# A minibinder against a HicB-like antitoxin

The target is a HicB-like antitoxin domain-containing protein from Bacillota.

Target sequence: MKYNYYVEIIDINGHDRFIFRLPKELKVVEIFLNSDIQSEEIANRVLDYCTKVQNGMLEEDIINGNNCRVSIKPDYVQIQDRYAEDNDIVTIETSELMLLIDAFVLEKKKFIASNSAKK

Starting binder sequence: GLKEFMEGSKEAKEAMNVAELEEVLIIFIPIEEELLKLLAGLQAAVAEDPDDEEANNALAYVKRLLGRLYRIFLHLLLEFEDKRREEERRQ

Folding the sequences together gives this model.
């Protein structure tokens, strides 16, 4: 995996909140993961689209999440936060985005399991 | 209300101290919880009757509200944590 990440657990009035953090140049990817990948099912759907585009089963796919517009190509993905003032588009390698989605899902599952044990 | 805060509050969020950010975040937690309960109920209703126009319209609306909420909540959480770390370093 080319990009480093870290997990922050933030306590708000006794409620732990999970944040998956990325380098500054990937801020739009960070927004996409934390705000649009709301379930493992959604994550798996995005991963499936990425695989199909990489394998030539789809030409190109555009996914509109709640906040981000995602354009998937075989070698790279372009992600835009539709609500940001500057409307910057971040480009990331398709295979690296898939690794980050896998890491996000894994870390989120660890958080959910740990947080449930405290109840 | 919440819509007005969500639309016009970027500058206000940046100006808030740690305690003020925490108070706003505490308010959003039960709102998120209620929206998630509503989402689950609407998803079940649409699964039972995919042609239920009222349920489908409400589902789309709740999904849109959750999306806006999660974006704002993420930015508030990041600002809160950055300011908390700053306070801890100064102590």
């Amino acid at each position: 995996m080319k990009y480093n990440y870290y997990v922050e657990i933030i306590d708000i009035n006794g409620h732990d909140r999970f944040i998956f953090r990325l380098p500054k140049e990937l801020k739009v990817v960070e927004i996409f993961l934390n705000s649009d990948i709301q379930s493992e099912e959604i994550a798996n759907r995005v991963l499936d689209y990425c695989t199909k585009v990489q394998n030539g089963m789809l030409e190109e796919d555009i996914i509109n999440g709640n906040n981000c517009r995602v354009s998937i190509k075989p070698d790279y993905v372009q992600i835009q936060d539709r609500y940001a003032e500057d409307n910057d588009i971040v480009t990331i390698e398709t295979s690296e985005l898939m690794l980050l989605i896998d890491a996000f899902v894994l870390e989120k599952k660890k958080f959910i399991a740990s947080n449930s044990a405290k109840k | 209300g919440l819509k007005e805060f969500m639309e016009g509050s970027k500058e206000a969020k940046e100006a808030m101290n740690v305690a003020e950010l925490e108070e706003v975040l505490i308010i959003f937690i039960p709102i998120e919880e209620e929206l998630l309960k509503l989402l689950a109920g609407l998803q079940a209703a649409v699964a039972e009757d995919p042609d239920d126009e009222e349920a489908n319209n409400a589902l789309a609306y709740v999904k849109r509200l959750l999306g806006r909420l999660y974006r704002i909540f993420l930015h508030l959480l990041l600002e809160f944590e950055d300011k908390r770390r700053e306070e801890e370093r100064r102590q």

All structures and binding effects described here are computed, and none is measured experimentally.

## Helix 3 near the target's Arg21

The first variant carries L78D, which replaces a leucine on binder helix 3 that rests against the target's Ile19 and Arg21. The prediction for L78D is that binding stays about level. The aspartate forms salt bridges with target Arg21 and Lys27 but also lies near the like charge of Glu30. Among other shifts, binder Arg85 loses its salt bridge to target Glu8. Gains and losses may cancel, and the starting design remains the parent sequence.

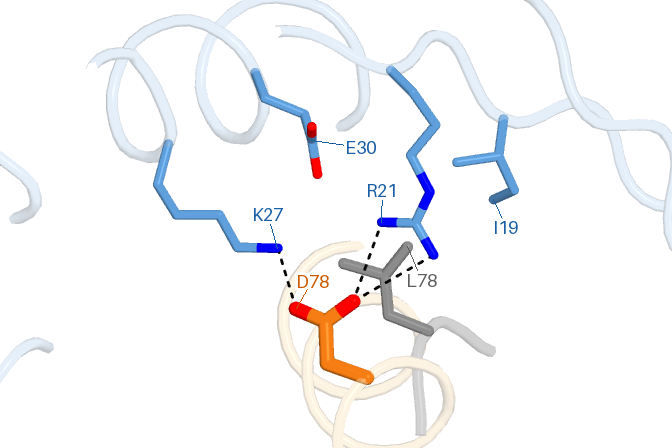
L78D, with the old side chain in gray, the new one in orange, and target Ile19, Arg21, Lys27 and Glu30 in blue. These views use one predicted model apiece and draw its polar contacts as dashes; only those that persist from model to model count as bonds in the text.

## Helix 2 near the target's Asn13 and Arg17

I26E puts a charge on helix 2, where isoleucine touches the target's loop residue Asn13. Carrying it, the binder is predicted to bind much like the parent sequence, which is retained. Glutamate still lies against Asn13, suggesting that this contact does not require a hydrophobic side chain.

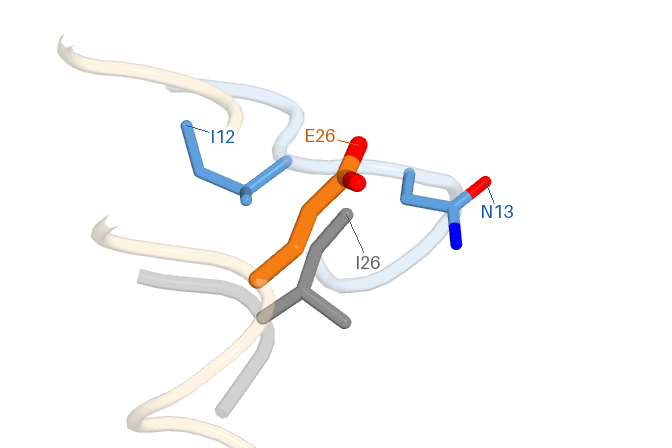
I26E beside target Ile12 and Asn13.

Further along helix 2, E32Y replaces a glutamate that forms a salt bridge with target Arg17. The predicted outcome is a decline in binding, and Glu32 stays. No reliable bound arrangement emerges, so the new contacts are unknown, but loss of the charge pair is a plausible cause.

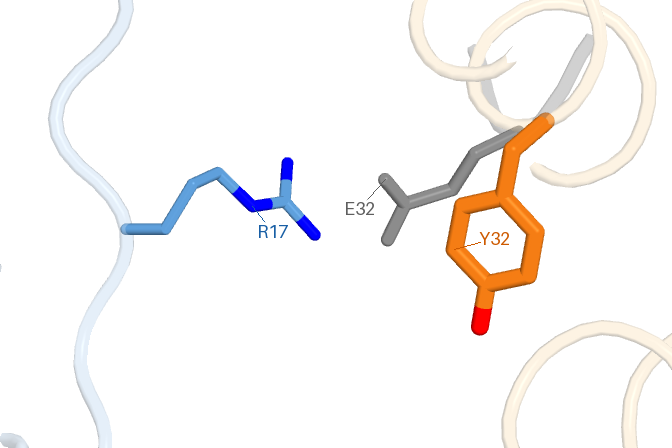
E32Y laid onto the earlier design's pose, with target Arg17.

## Helix 3 and the target's Asn66, Asn67 and Tyr83

R71K changes a helix 3 arginine that lies against the target's loop residues Asn67 and Tyr83. The computed call is that binding goes down, and the mutation is dropped. The variant cannot be placed on the target with confidence. Since lysine keeps the positive charge, arginine's reach or its broad, flat end group may be what matters.

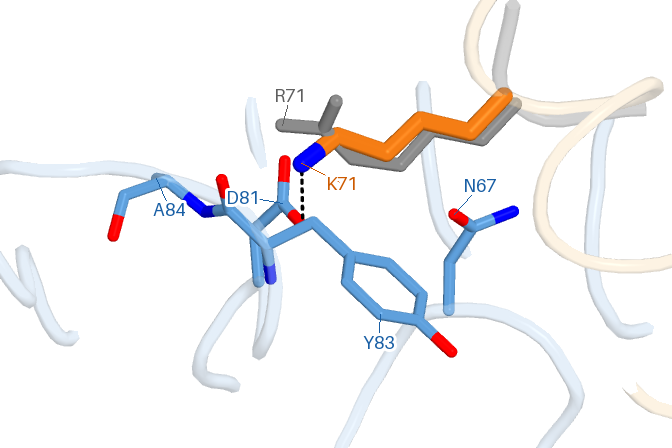
R71K with target Asn67, Asp81, Tyr83 and Ala84.

R71Q exchanges the same arginine, next to target Asn67 and Tyr83, for a neutral amide. With glutamine, the binder is expected to bind worse than the parent sequence, which stands. The pose is again uncertain, though a smaller side chain may simply fill too little of this site.

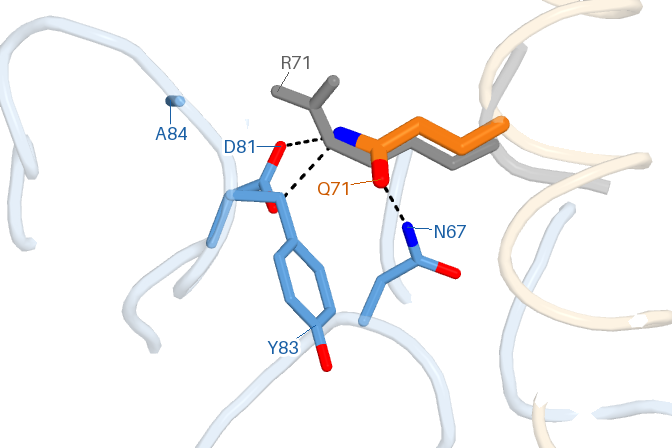
R71Q with target Asn67, Asp81, Tyr83 and Ala84.

Two turns earlier on helix 3, K63T replaces a lysine that only grazes target Asn66. The modelled outcome is essentially no change in binding, and Lys63 is kept. Thr63 makes backbone hydrogen bonds with target Gln38 and Asn66, and binder Arg68 settles against target Tyr83. Backbone bonds need not depend on the side chain, which may explain the tolerance.

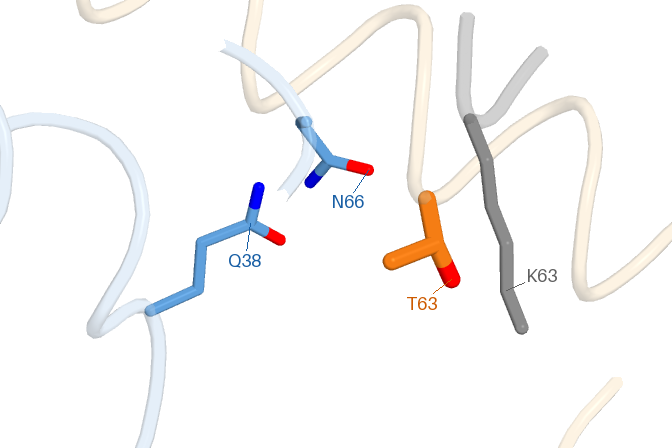
K63T near target Gln38 and Asn66.

## Helix 2 around the target's Ile12

L25V shortens a helix 2 leucine that leans on Ile12, in a target strand. Predicted binding is down, so Leu25 stays. The complex is too uncertain for its contacts to be read, but valine may fall short of Ile12, and its branching close to the backbone suits a helix less well.

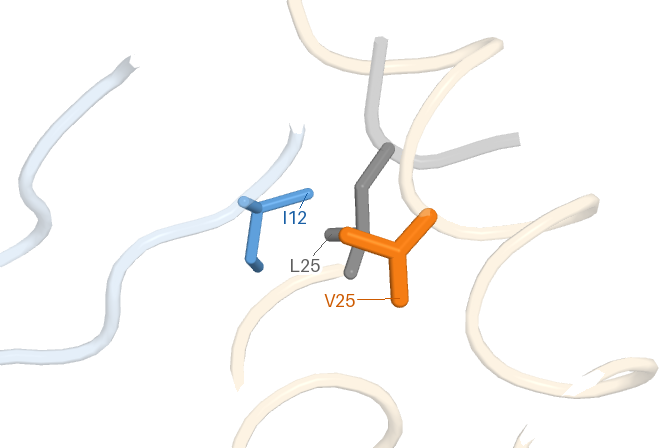
L25V opposite target Ile12.

I26V trims the neighboring isoleucine, which touches target Asn13, by one carbon. Carrying valine, the binder is predicted to bind about as well as the parent sequence, and the mutation is not taken up. Val26 still reaches Asn13, so the extra carbon appears dispensable.

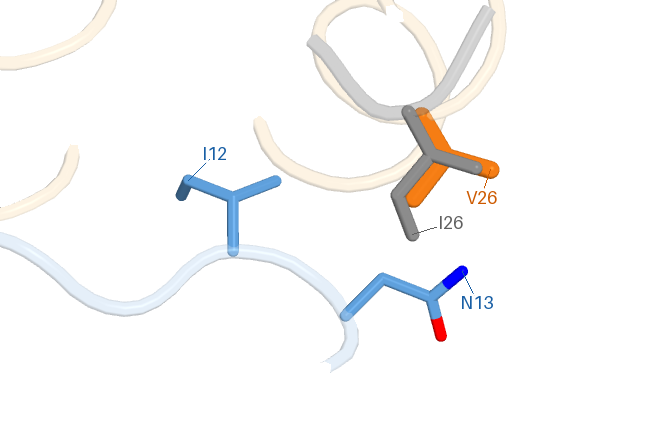
I26V beside target Ile12 and Asn13.

I26F instead brings an aromatic ring to the same contact with target Asn13. The computed result is a decline in binding, and Ile26 remains. No dependable pose is found. As glutamate and valine are both tolerated, the ring's bulk is a likelier problem than any change in polarity.

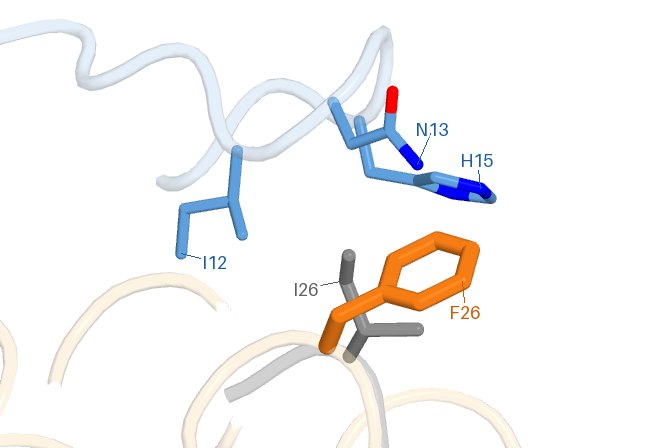
I26F with target Ile12, Asn13 and His15.

## Helix 3 from the target's Asp81 to its Glu8

R71Y places tyrosine where the binder's arginine meets target Asn67 and Tyr83. The call for R71Y is that predicted binding goes up, and this variant becomes the parent sequence. Tyr71 keeps both contacts, adds packing against target Ile31 and Asp81, and hydrogen bonds to Asp81. A large, flat side chain with a polar tip seems to fit this partly hydrophobic, partly polar site, which would also explain the poorer showing of lysine and glutamine.

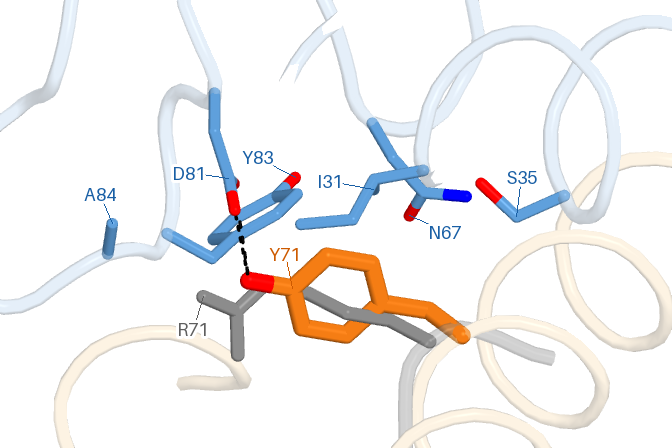
R71Y among target Ile31, Ser35, Asn67, Asp81, Tyr83 and Ala84.

The next change to helix 3 is F73E, at a phenylalanine lying against target Arg17. With it, the binder is predicted to bind better than the parent sequence, and F73E is carried forward alongside R71Y. Glu73 forms a salt bridge with Arg17, and binder Ile29 also comes into contact with that arginine. A complementary charge probably serves this basic residue better than a nonpolar ring does.

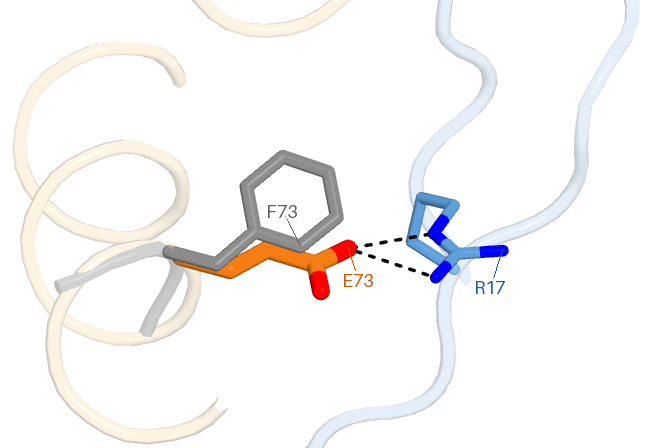
F73E facing target Arg17.

E81R reverses the charge of a helix 3 glutamate that touches target Ile10 and sits close to the similarly charged Glu8. The expected outcome is an improvement in binding, and E81R joins the parent sequence. Arg81 lies against both residues and forms a salt bridge with Glu8. Turning repulsion into attraction apparently outweighs the nearby positive charge of target Arg21 and the lost contact between binder Ile29 and target Arg17.

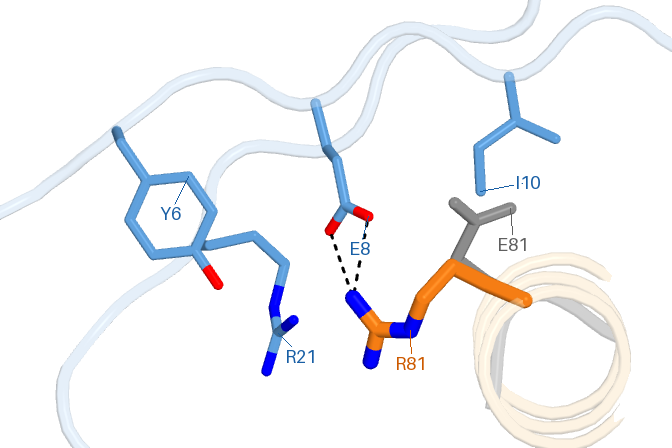
E81R with target Tyr6, Glu8, Ile10 and Arg21.

L77W enlarges a helix 3 leucine nestled among the target's strand residues Ile10, Ile12, Arg17 and Ile19. Here computed binding is sharply down, and Leu77 is retained. Tryptophan still touches the isoleucines but loses Arg17, while binder Leu78 parts from target Ile19. The indole may be too large to let the helix sit closely on the strands.

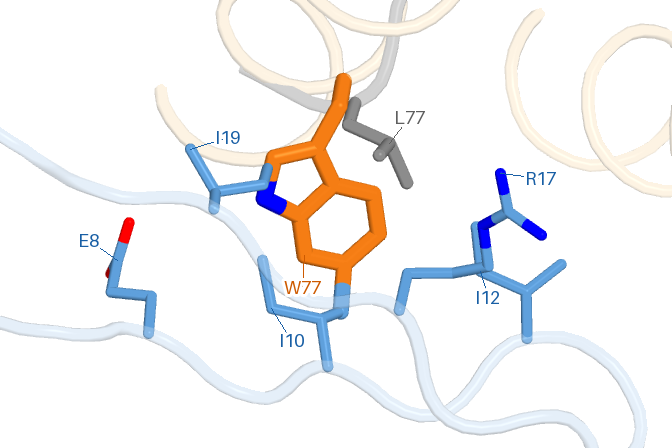
L77W with target Glu8, Ile10, Ile12, Arg17 and Ile19.

## The flanks at the target's Gln38 and Glu8

Y70T removes a helix 3 aromatic ring that rests on target Ser35 and Gln38. Carrying threonine, the binder is predicted to bind far worse than the parent sequence, so Tyr70 stays. Thr70 touches Ser35 and hydrogen bonds to its backbone but no longer reaches Gln38. New contacts elsewhere, including binder Leu66 against target Gln38 and a hydrogen bond from binder Gln43 to target Glu41, seem unable to replace the ring's broad surface.

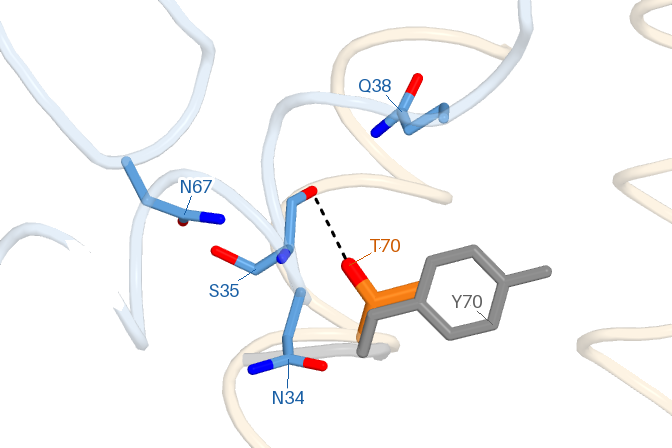
Y70T near target Asn34, Ser35, Gln38 and Asn67.

R81Y replaces the binder arginine that pairs with target Glu8 and touches Ile10. The modelled outcome is a large decline in binding, and Arg81 is kept. Tyrosine contacts both residues and hydrogen bonds to Glu8, but it cannot form the salt bridge. Together with the result for glutamate, this suggests that positive charge is the valuable feature here.

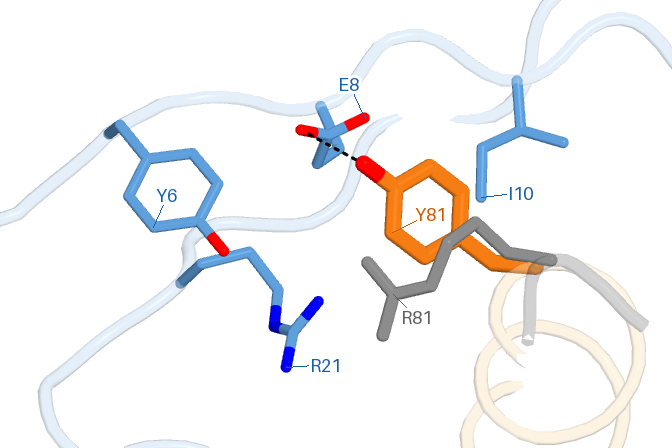
R81Y with target Tyr6, Glu8, Ile10 and Arg21.

L66D introduces an acid on helix 3, where leucine makes only glancing contact with target Gln38. The prediction is that binding falls steeply, and the mutation is set aside. Asp66 likewise just brushes Gln38. Nearby, binder Tyr70 leaves Gln38 for target Asn34 and the backbone of Phe18, and binder Arg68 moves its hydrogen bond from target Asn67 to Tyr83. The contacts of residue 66 itself do not explain so large an effect; aspartate may unsettle the helix or its packing within the binder.

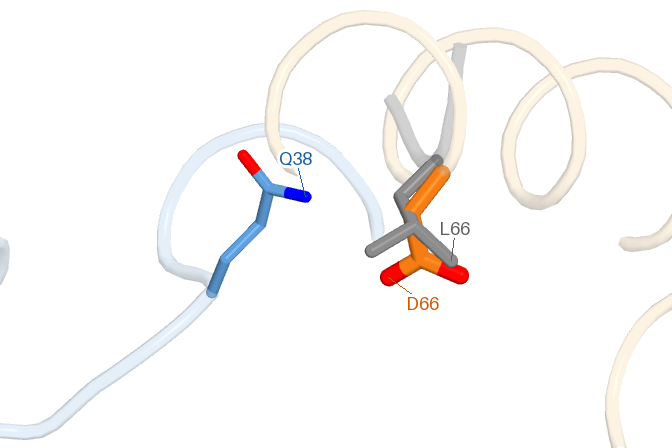
L66D beside target Gln38.

## What the target asks of a binder

The best-ranked design combines R71Y, F73E and E81R, and is predicted to bind far better than the starting design.

Final binder sequence: GLKEFMEGSKEAKEAMNVAELEEVLIIFIPIEEELLKLLAGLQAAVAEDPDDEEANNALAYVKRLLGRLYYIELHLLLEFRDKRREEERRQ

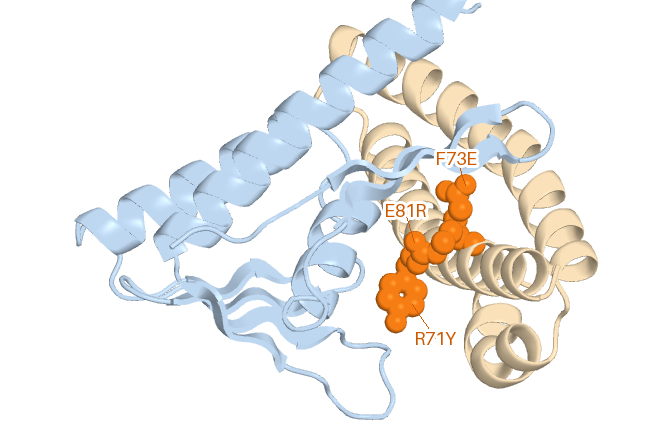
The whole final complex, with the target in pale blue, the binder in pale orange and the side chains that differ from the start as orange spheres.

The predictions favor an interface carried by binder helix 3 and supported by helix 2. Along the target's strands, they favor matched charges: glutamates at binder positions 32 and 73 for target Arg17, and arginine at 81 for target Glu8, which also pairs with binder Arg85. The isoleucines on those strands are best met, among the residues tried, by leucine at binder positions 25 and 77. Toward the target's helix and loops, tyrosines are favored, at 70 to cover target Ser35 and Gln38, and at 71 to lie on target Ile31 and Asn67 while hydrogen bonding to Asp81.

There is more latitude at binder positions 26, 63 and 78, where polar replacements leave predicted binding about the same. The predictions argue against bulky rings at 26 and 77, smaller side chains at 25, 70 and 71, tyrosine in place of the charges at 32 and 81, and aspartate at 66, even though that position hardly meets the target.